# Side-chain swaps in a minibinder against an N-sulphoglucosamine sulphohydrolase C-terminal domain-containing protein

Target, from Protostomia: MFPEPAIDTRAVFASHTHHEVTMYYPMRAVRTKRYKLIHNLNYKMPFPIDQDFYISPSFQDLLNRTQAKEPLNWYKTLEQYYYRDEWELFDLKKDADELHNLVTVQSYQEVLSDLKKRLFDWQMVTSDPWLCAPGGILEATGRFKKHPQCLPLHNLH

Starting binder: RPLFPSPGEQVFLLFSYRASLPPAQARQHLGDLRPSPKFQEAFLDFVRRAPSVEYARRLARVLEETFREAGYDGEDFRRFIRRIERALRER

Every structure and outcome described here was computed, and none rests on a binding measurement.

## Q25R

The Q25R mutant outperformed the starting design in silico and became the template, the running best against which mutants were compared. In binder helix 2, Q25 had hydrogen-bonded to the backbone of target P134 and rested against L153. Arginine kept only the L153 contact, while binder A42 gained one with target Q51. These changes did not clearly explain the improvement.

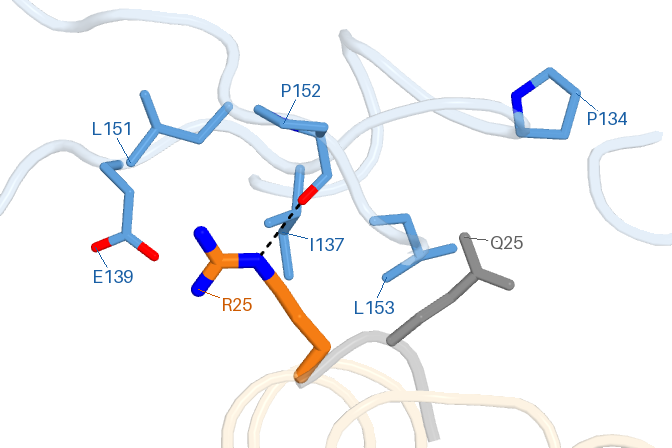
Q25R near target P134, I137 and L153, with the old side chain gray, the new one orange and target residues blue. Here and below, any dashes link polar atoms that lie close in one sampled model; the description keeps to bonds found in a majority of the models.

## P7Y + Q28H

P7Y + Q28H underperformed by a wide margin in silico, and no reliable binding mode emerged. P7, in binder helix 1, had nestled among target T22, I49, Q51 and Y54, whereas Q28 in helix 2 only grazed target I137. Tyrosine may have been too bulky for the proline site, although the two swaps were not separated.

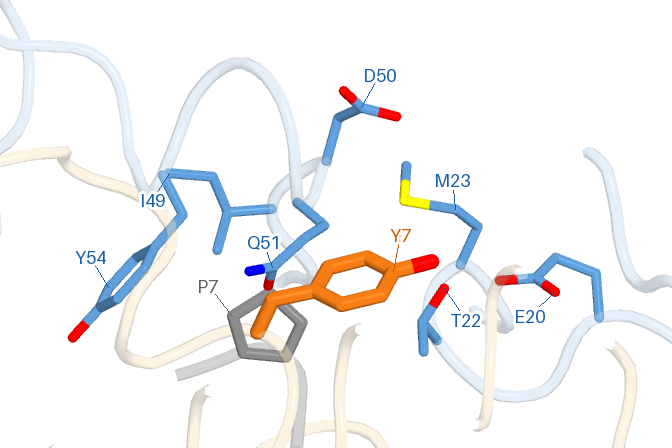
P7Y overlaid on the earlier pose, with target T22, I49, Q51 and Y54.

## L21M + Q28F

A large loss of affinity was predicted for L21M + Q28F, which could not be placed on the target with confidence. Binder loop residue L21 had made no consistent contact, and Q28 only a marginal one with target I137. This mutant and the previous one both put a ring at position 28, suggesting a poor fit there without proving it.

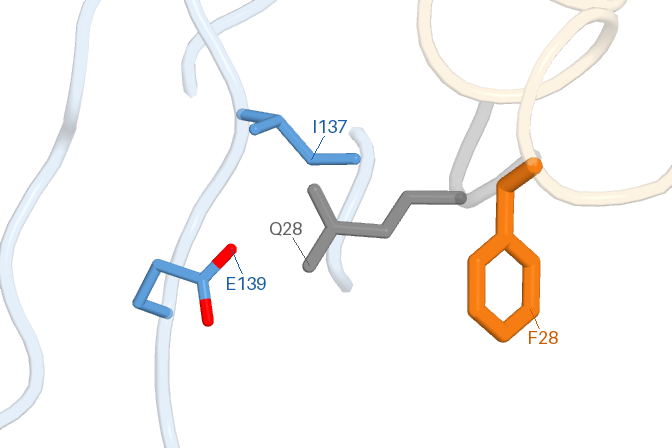
Q28F overlaid on the earlier pose, beside target I137 and E139.

## F39Y + E90R

F39Y + E90R was expected to enhance affinity and became the template. In binder helix 3, F39 had touched target V21 and T22, but tyrosine, with its added hydroxyl, retained only T22. Binder V11 also lost target V21. Position 90, in helix 5, reversed its charge without steadily touching the target in either form. The contacts offered no evident reason for the gain.

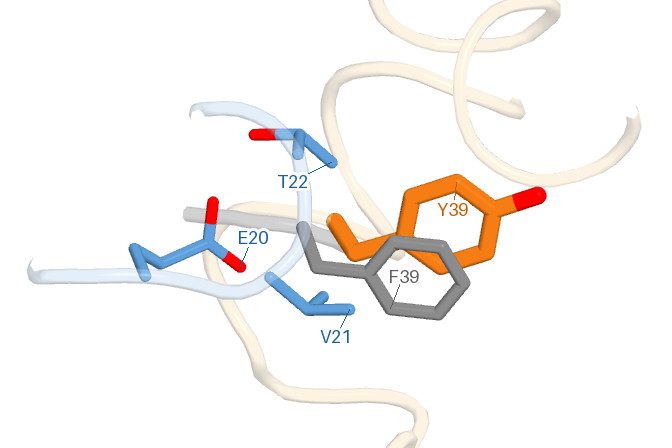
F39Y beside target E20, V21 and T22.

## Y39F

Reverting with Y39F gave a mutant that underperformed in silico, so tyrosine stayed. Phenylalanine regained target V21 and kept T22, yet the extra contact brought no advantage. Because binder R90 was unchanged, the comparison indicated that tyrosine was the preferred residue in this template.

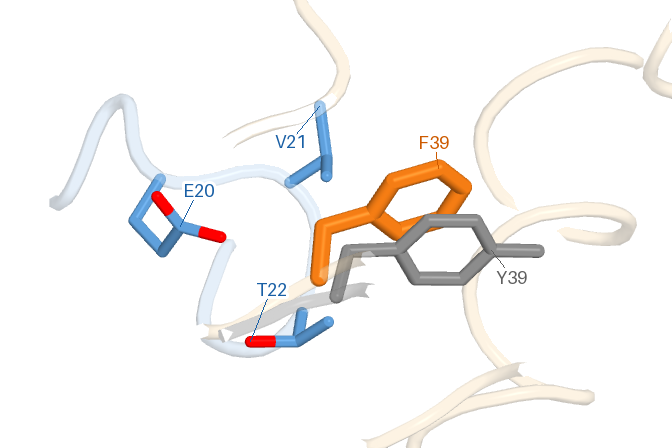
Y39F beside target E20, V21 and T22.

## L13A + D45E

L13A + D45E was expected to reduce affinity sharply. In binder helix 1, L13 had covered target P46, whereas alanine only brushed M45. In helix 3, the longer glutamate lost the hydrogen bond from D45 to target Q51. Binder L14 and Y17 also left target M45, and binder L33 left target V21. New contacts from binder F4 to target L63 and from binder Q10 to the target F47 backbone apparently could not compensate. Either swap could have been responsible.

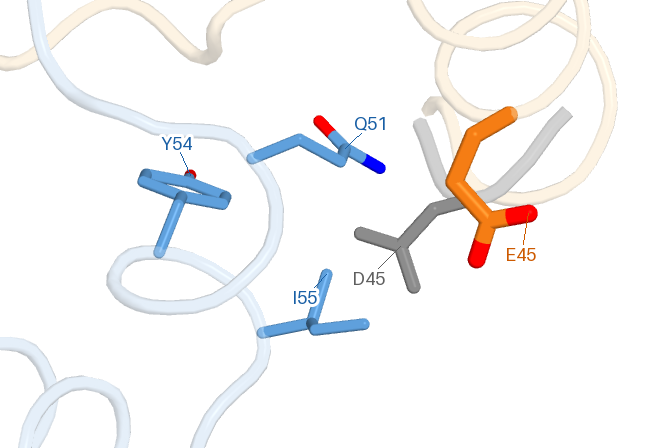
D45E near target Q51, Y54 and I55.

## L14Q + L30Y

In silico, L14Q + L30Y underperformed the template severely. L14, in binder helix 1, had lain against target Y24 and M45. Glutamine stayed on Y24 and hydrogen-bonded to its backbone but gave up M45. In helix 2, tyrosine at position 30 kept target Y24 and added V21. Binder Y17 lost target M45, and binder R49 lost a hydrogen bond to target Q60. Poorer nonpolar cover of M45 was a plausible cause, though crowding by the new tyrosine remained possible.

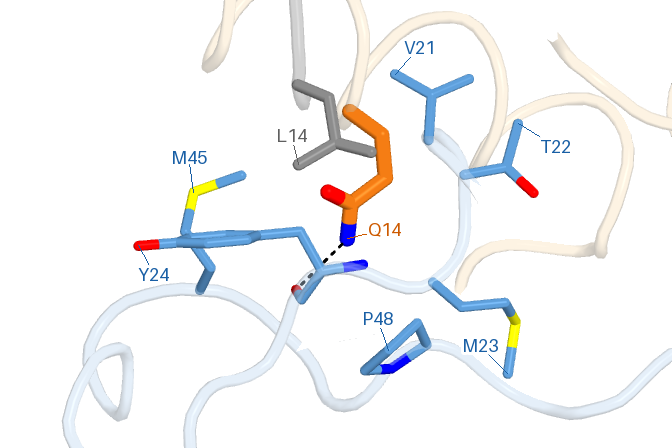
L14Q among target V21, Y24, M45 and P48.

## R18W + Y39F

The R18W + Y39F mutant outperformed the template in silico by a large margin and replaced it. R18, in binder helix 1, had lacked a stable contact, whereas tryptophan laid its broad aromatic ring against target Y24. The pose shifted, and position 39 moved from target T22 to V21. Binder V11 and F15 also gained target V21, and binder F4 gained target L63. Binder L14 left target Y24, and binder L21 left target L153 and H154. Since Y39F alone had been unfavorable, the gain pointed to R18W, possibly acting through the altered pose.

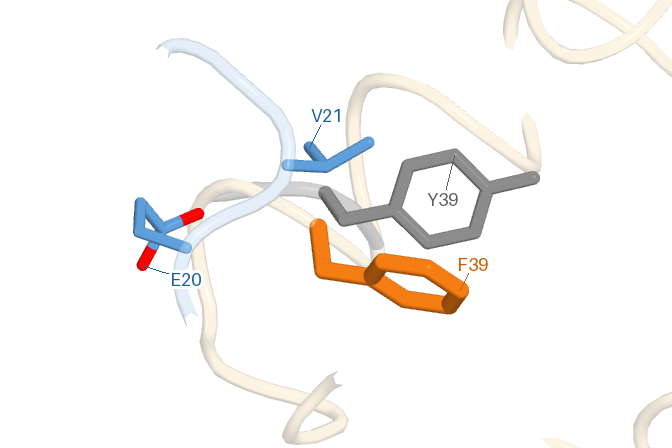
Y39F with the old binder overlaid on the new pose, beside target E20 and V21.

## R1I + R27L

For R1I + R27L, the prediction was a steep drop in affinity, with no dependable pose. Binder R1, in the N-terminal loop, had only skimmed target K44, M45 and P46, and R27 in helix 2 had skimmed target H157. Such faint contacts did not account for the result. Replacing two peripheral charges with hydrophobic groups may have disturbed the binder itself.

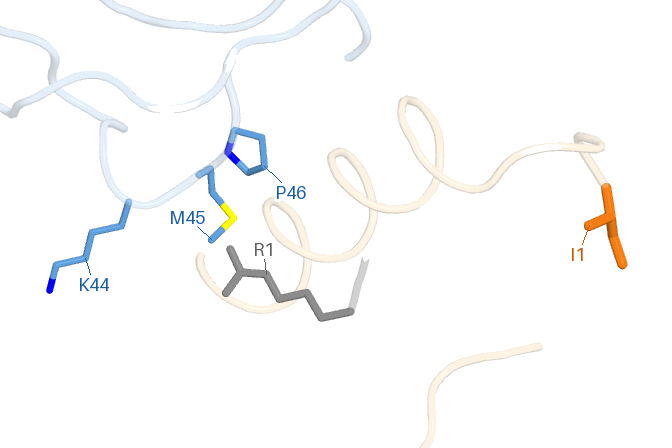
R1I overlaid on the earlier pose, near target K44, M45 and P46.

## L14F + R34K

L14F + R34K performed about as well as the template in silico and was not adopted. Phenylalanine at binder position 14 preserved the target M45 contact and added Y24. Binder W18 gained a hydrogen bond to target N42, while binder F15 lost target V21. In the loop after binder helix 2, lysine kept both the packing and the hydrogen bond of R34 with target H19. That bond joined two backbones, which probably made it tolerant of the swap.

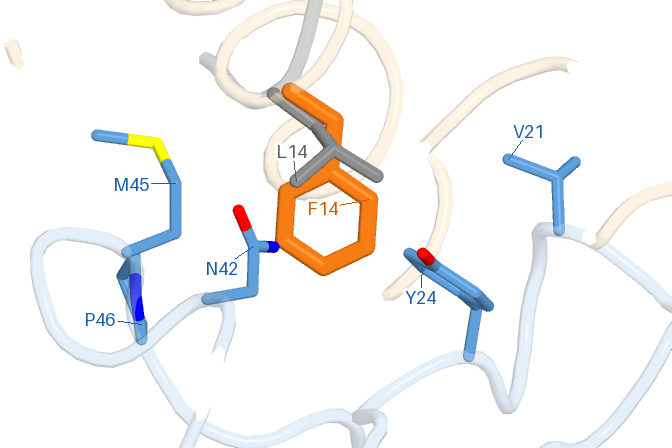
L14F among target V21, Y24, N42 and M45.

## A24M + Q28E

Affinity was expected to fall with A24M + Q28E, both in binder helix 2. Methionine traded the contact of A24 with target L156 for I137 and L153. In this template, binder Q28 touched target W130 and I137 and hydrogen-bonded to the P129 backbone. Glutamate kept the packing but lost the bond, consistent with a carboxylate being unable to donate to a backbone carbonyl. A contribution from methionine could not be excluded.

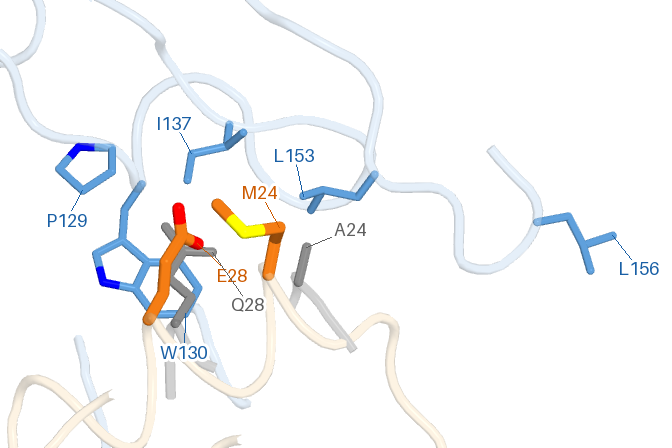
A24M + Q28E near target P129, W130, I137, L153 and L156.

## S6T

S6T left predicted affinity essentially unchanged, and the template was retained. Serine and threonine both leaned on target Y54 from the loop preceding binder helix 1. The extra methyl group was apparently accommodated without finding a new partner.

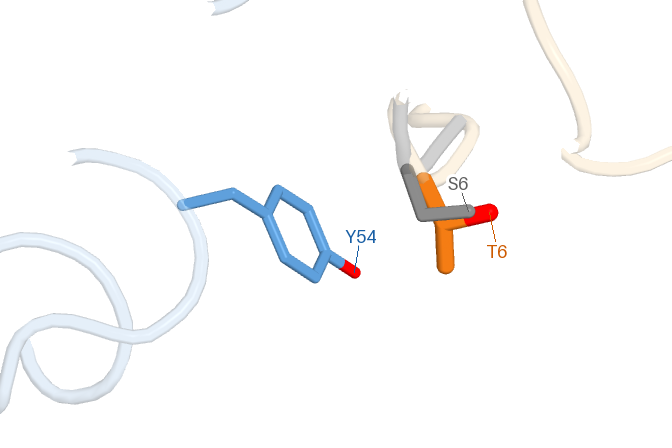
S6T beside target Y54.

## W18V + A24V

The W18V + A24V mutant roughly matched the template in silico and was not carried forward. Valine at binder position 18 lost the tryptophan's contact with target Y24, while valine at 24 touched target I137 in place of L156. Binder L14 moved from target M45 to Y24, and binder L33 lost target H19 and E20. Tryptophan was therefore not indispensable here, perhaps because L14 covered Y24 or the second swap compensated.

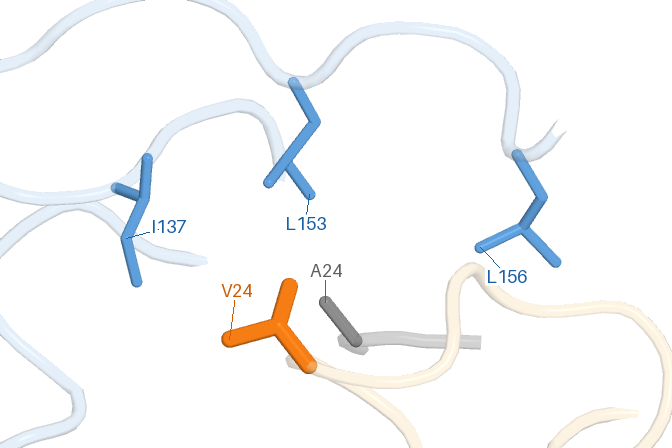
A24V near target I137, L153 and L156.

## P5L + R25Q

P5L + R25Q underperformed heavily in silico and yielded no trustworthy pose. Binder loop residue P5 had sat against target P46 and Y82, with a backbone hydrogen bond to Y82. In this template, binder R25 lay along target W130, A133 and L153 and hydrogen-bonded to the P134 and G136 backbones. Both sites were thus heavily engaged. Glutamine at 25 had supported a pose in the starting design, making loss of the rigid proline the likelier cause.

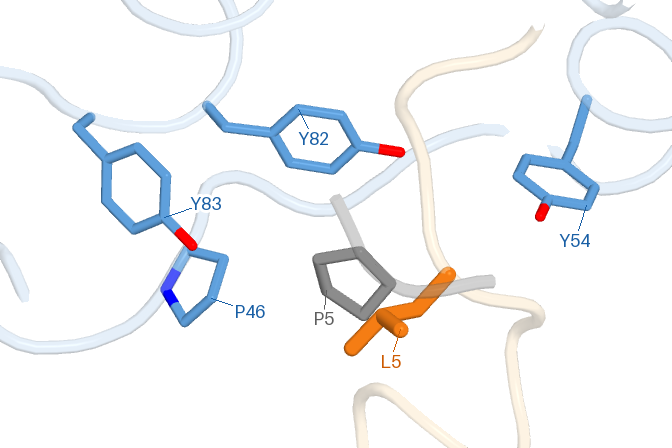
P5L overlaid on the earlier pose, with target P46, Y54, Y82 and Y83.

## S36Y

No appreciable change in affinity was expected from S36Y, so the template stood. Binder loop residue S36 had hydrogen-bonded to target E20. Tyrosine replaced that bond with packing against H19 and E20, while binder L33 lost its contact with target E20. The gains and losses seemed to cancel.

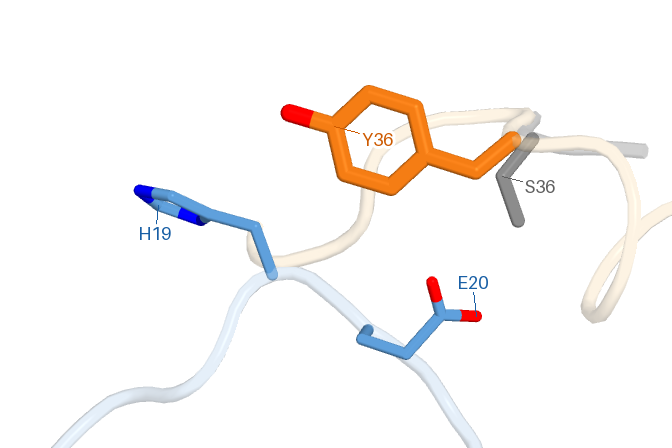
S36Y beside target H19 and E20.

## P5E + V11L

P5E + V11L was expected to reduce affinity greatly, and its placement on the target was uncertain. Binder P5 had fitted against target P46 and Y82, and V11 in helix 1 against target V21 and T22. Glutamate brought charge to a largely nonpolar site, and leucine added bulk. As with P5L + R25Q, losing proline may have loosened the binder loop, although neither mutant tested that alone.

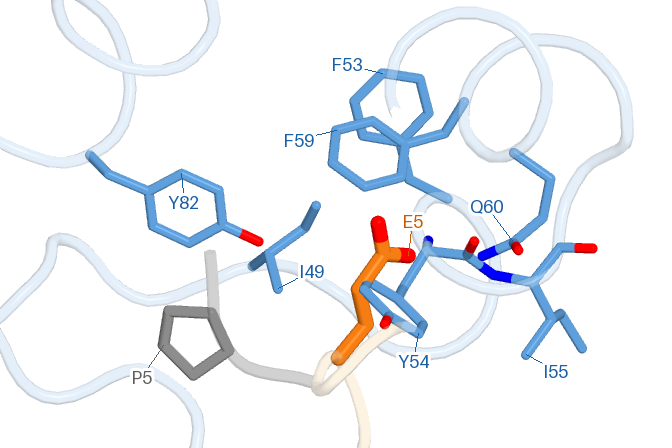
P5E overlaid on the earlier pose, with target I49, Y54, F59 and Y82.

## H29I

H29I came out level with the template in silico and was not kept. In binder helix 2, H29 had hydrogen-bonded to target Y24 and touched Y24, N42 and W130. Isoleucine retained only the packing on the two aromatic residues. Binder Q28 lost its bond to the target P129 backbone, and binder W18 gained target V21. Nonpolar contact appeared sufficient at position 29, and the P129 bond was evidently not essential.

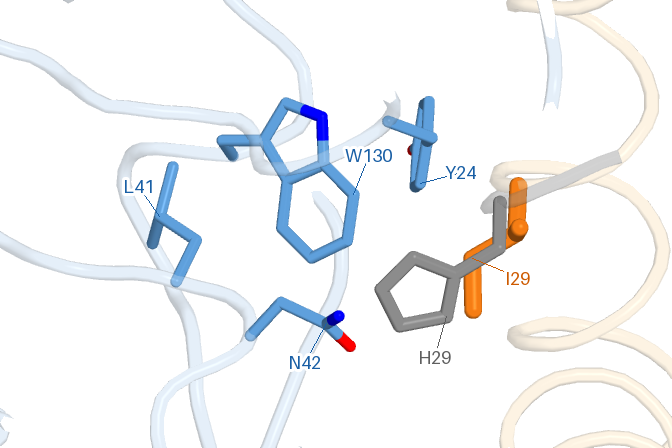
H29I among target Y24, L41, N42 and W130.

## Final design and target preferences

The best design was the template obtained with R18W + Y39F. It differed from the start by R18W + Q25R + E90R, far outperformed it in silico and had a confidently modelled interface.

Final binder: RPLFPSPGEQVFLLFSYWASLPPARARQHLGDLRPSPKFQEAFLDFVRRAPSVEYARRLARVLEETFREAGYDGEDFRRFIRRIERALRRR

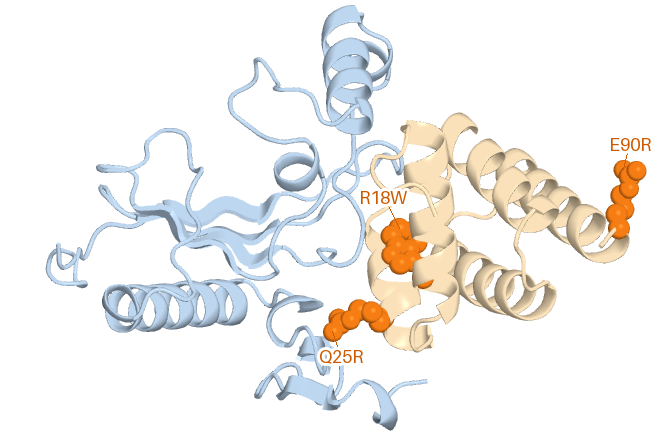
The final complex, with the target pale blue, the binder pale orange and side chains that differ from the start as orange spheres.

The predictions favored keeping the binder's N-terminal anchor: L3 on target Y83, aromatic F4 among target L63, L78 and Y82, and compact prolines at 5 and 7 against target P46, Y82 and Y54. Along helix 1, they favored nonpolar cover of target V21, M45 and P46 by V11, L13, L14 and F15, with phenylalanine also tolerated at 14. Tryptophan at 18, facing target Y24, was preferred to arginine, although valine was tolerated alongside A24V.

In helix 2, arginine was favored at 25, where it finally reached the target P134 and G136 backbones, with glutamine at 28 and histidine or isoleucine at 29 against target W130. Binder D32 hydrogen-bonded to target Y24 and W130 but was never varied. Positions 6, 34 and 36 accepted the alternatives tried, and the benefit of tyrosine at 39 was shown only before the pose shifted.

The predictions disfavored mutants that replaced P5 or P7, shortened L13, made position 14 polar, put a ring or an acid at 28, lengthened D45, or made R1 and R27 hydrophobic. All of these came from paired swaps, so the individual warnings remained inferences.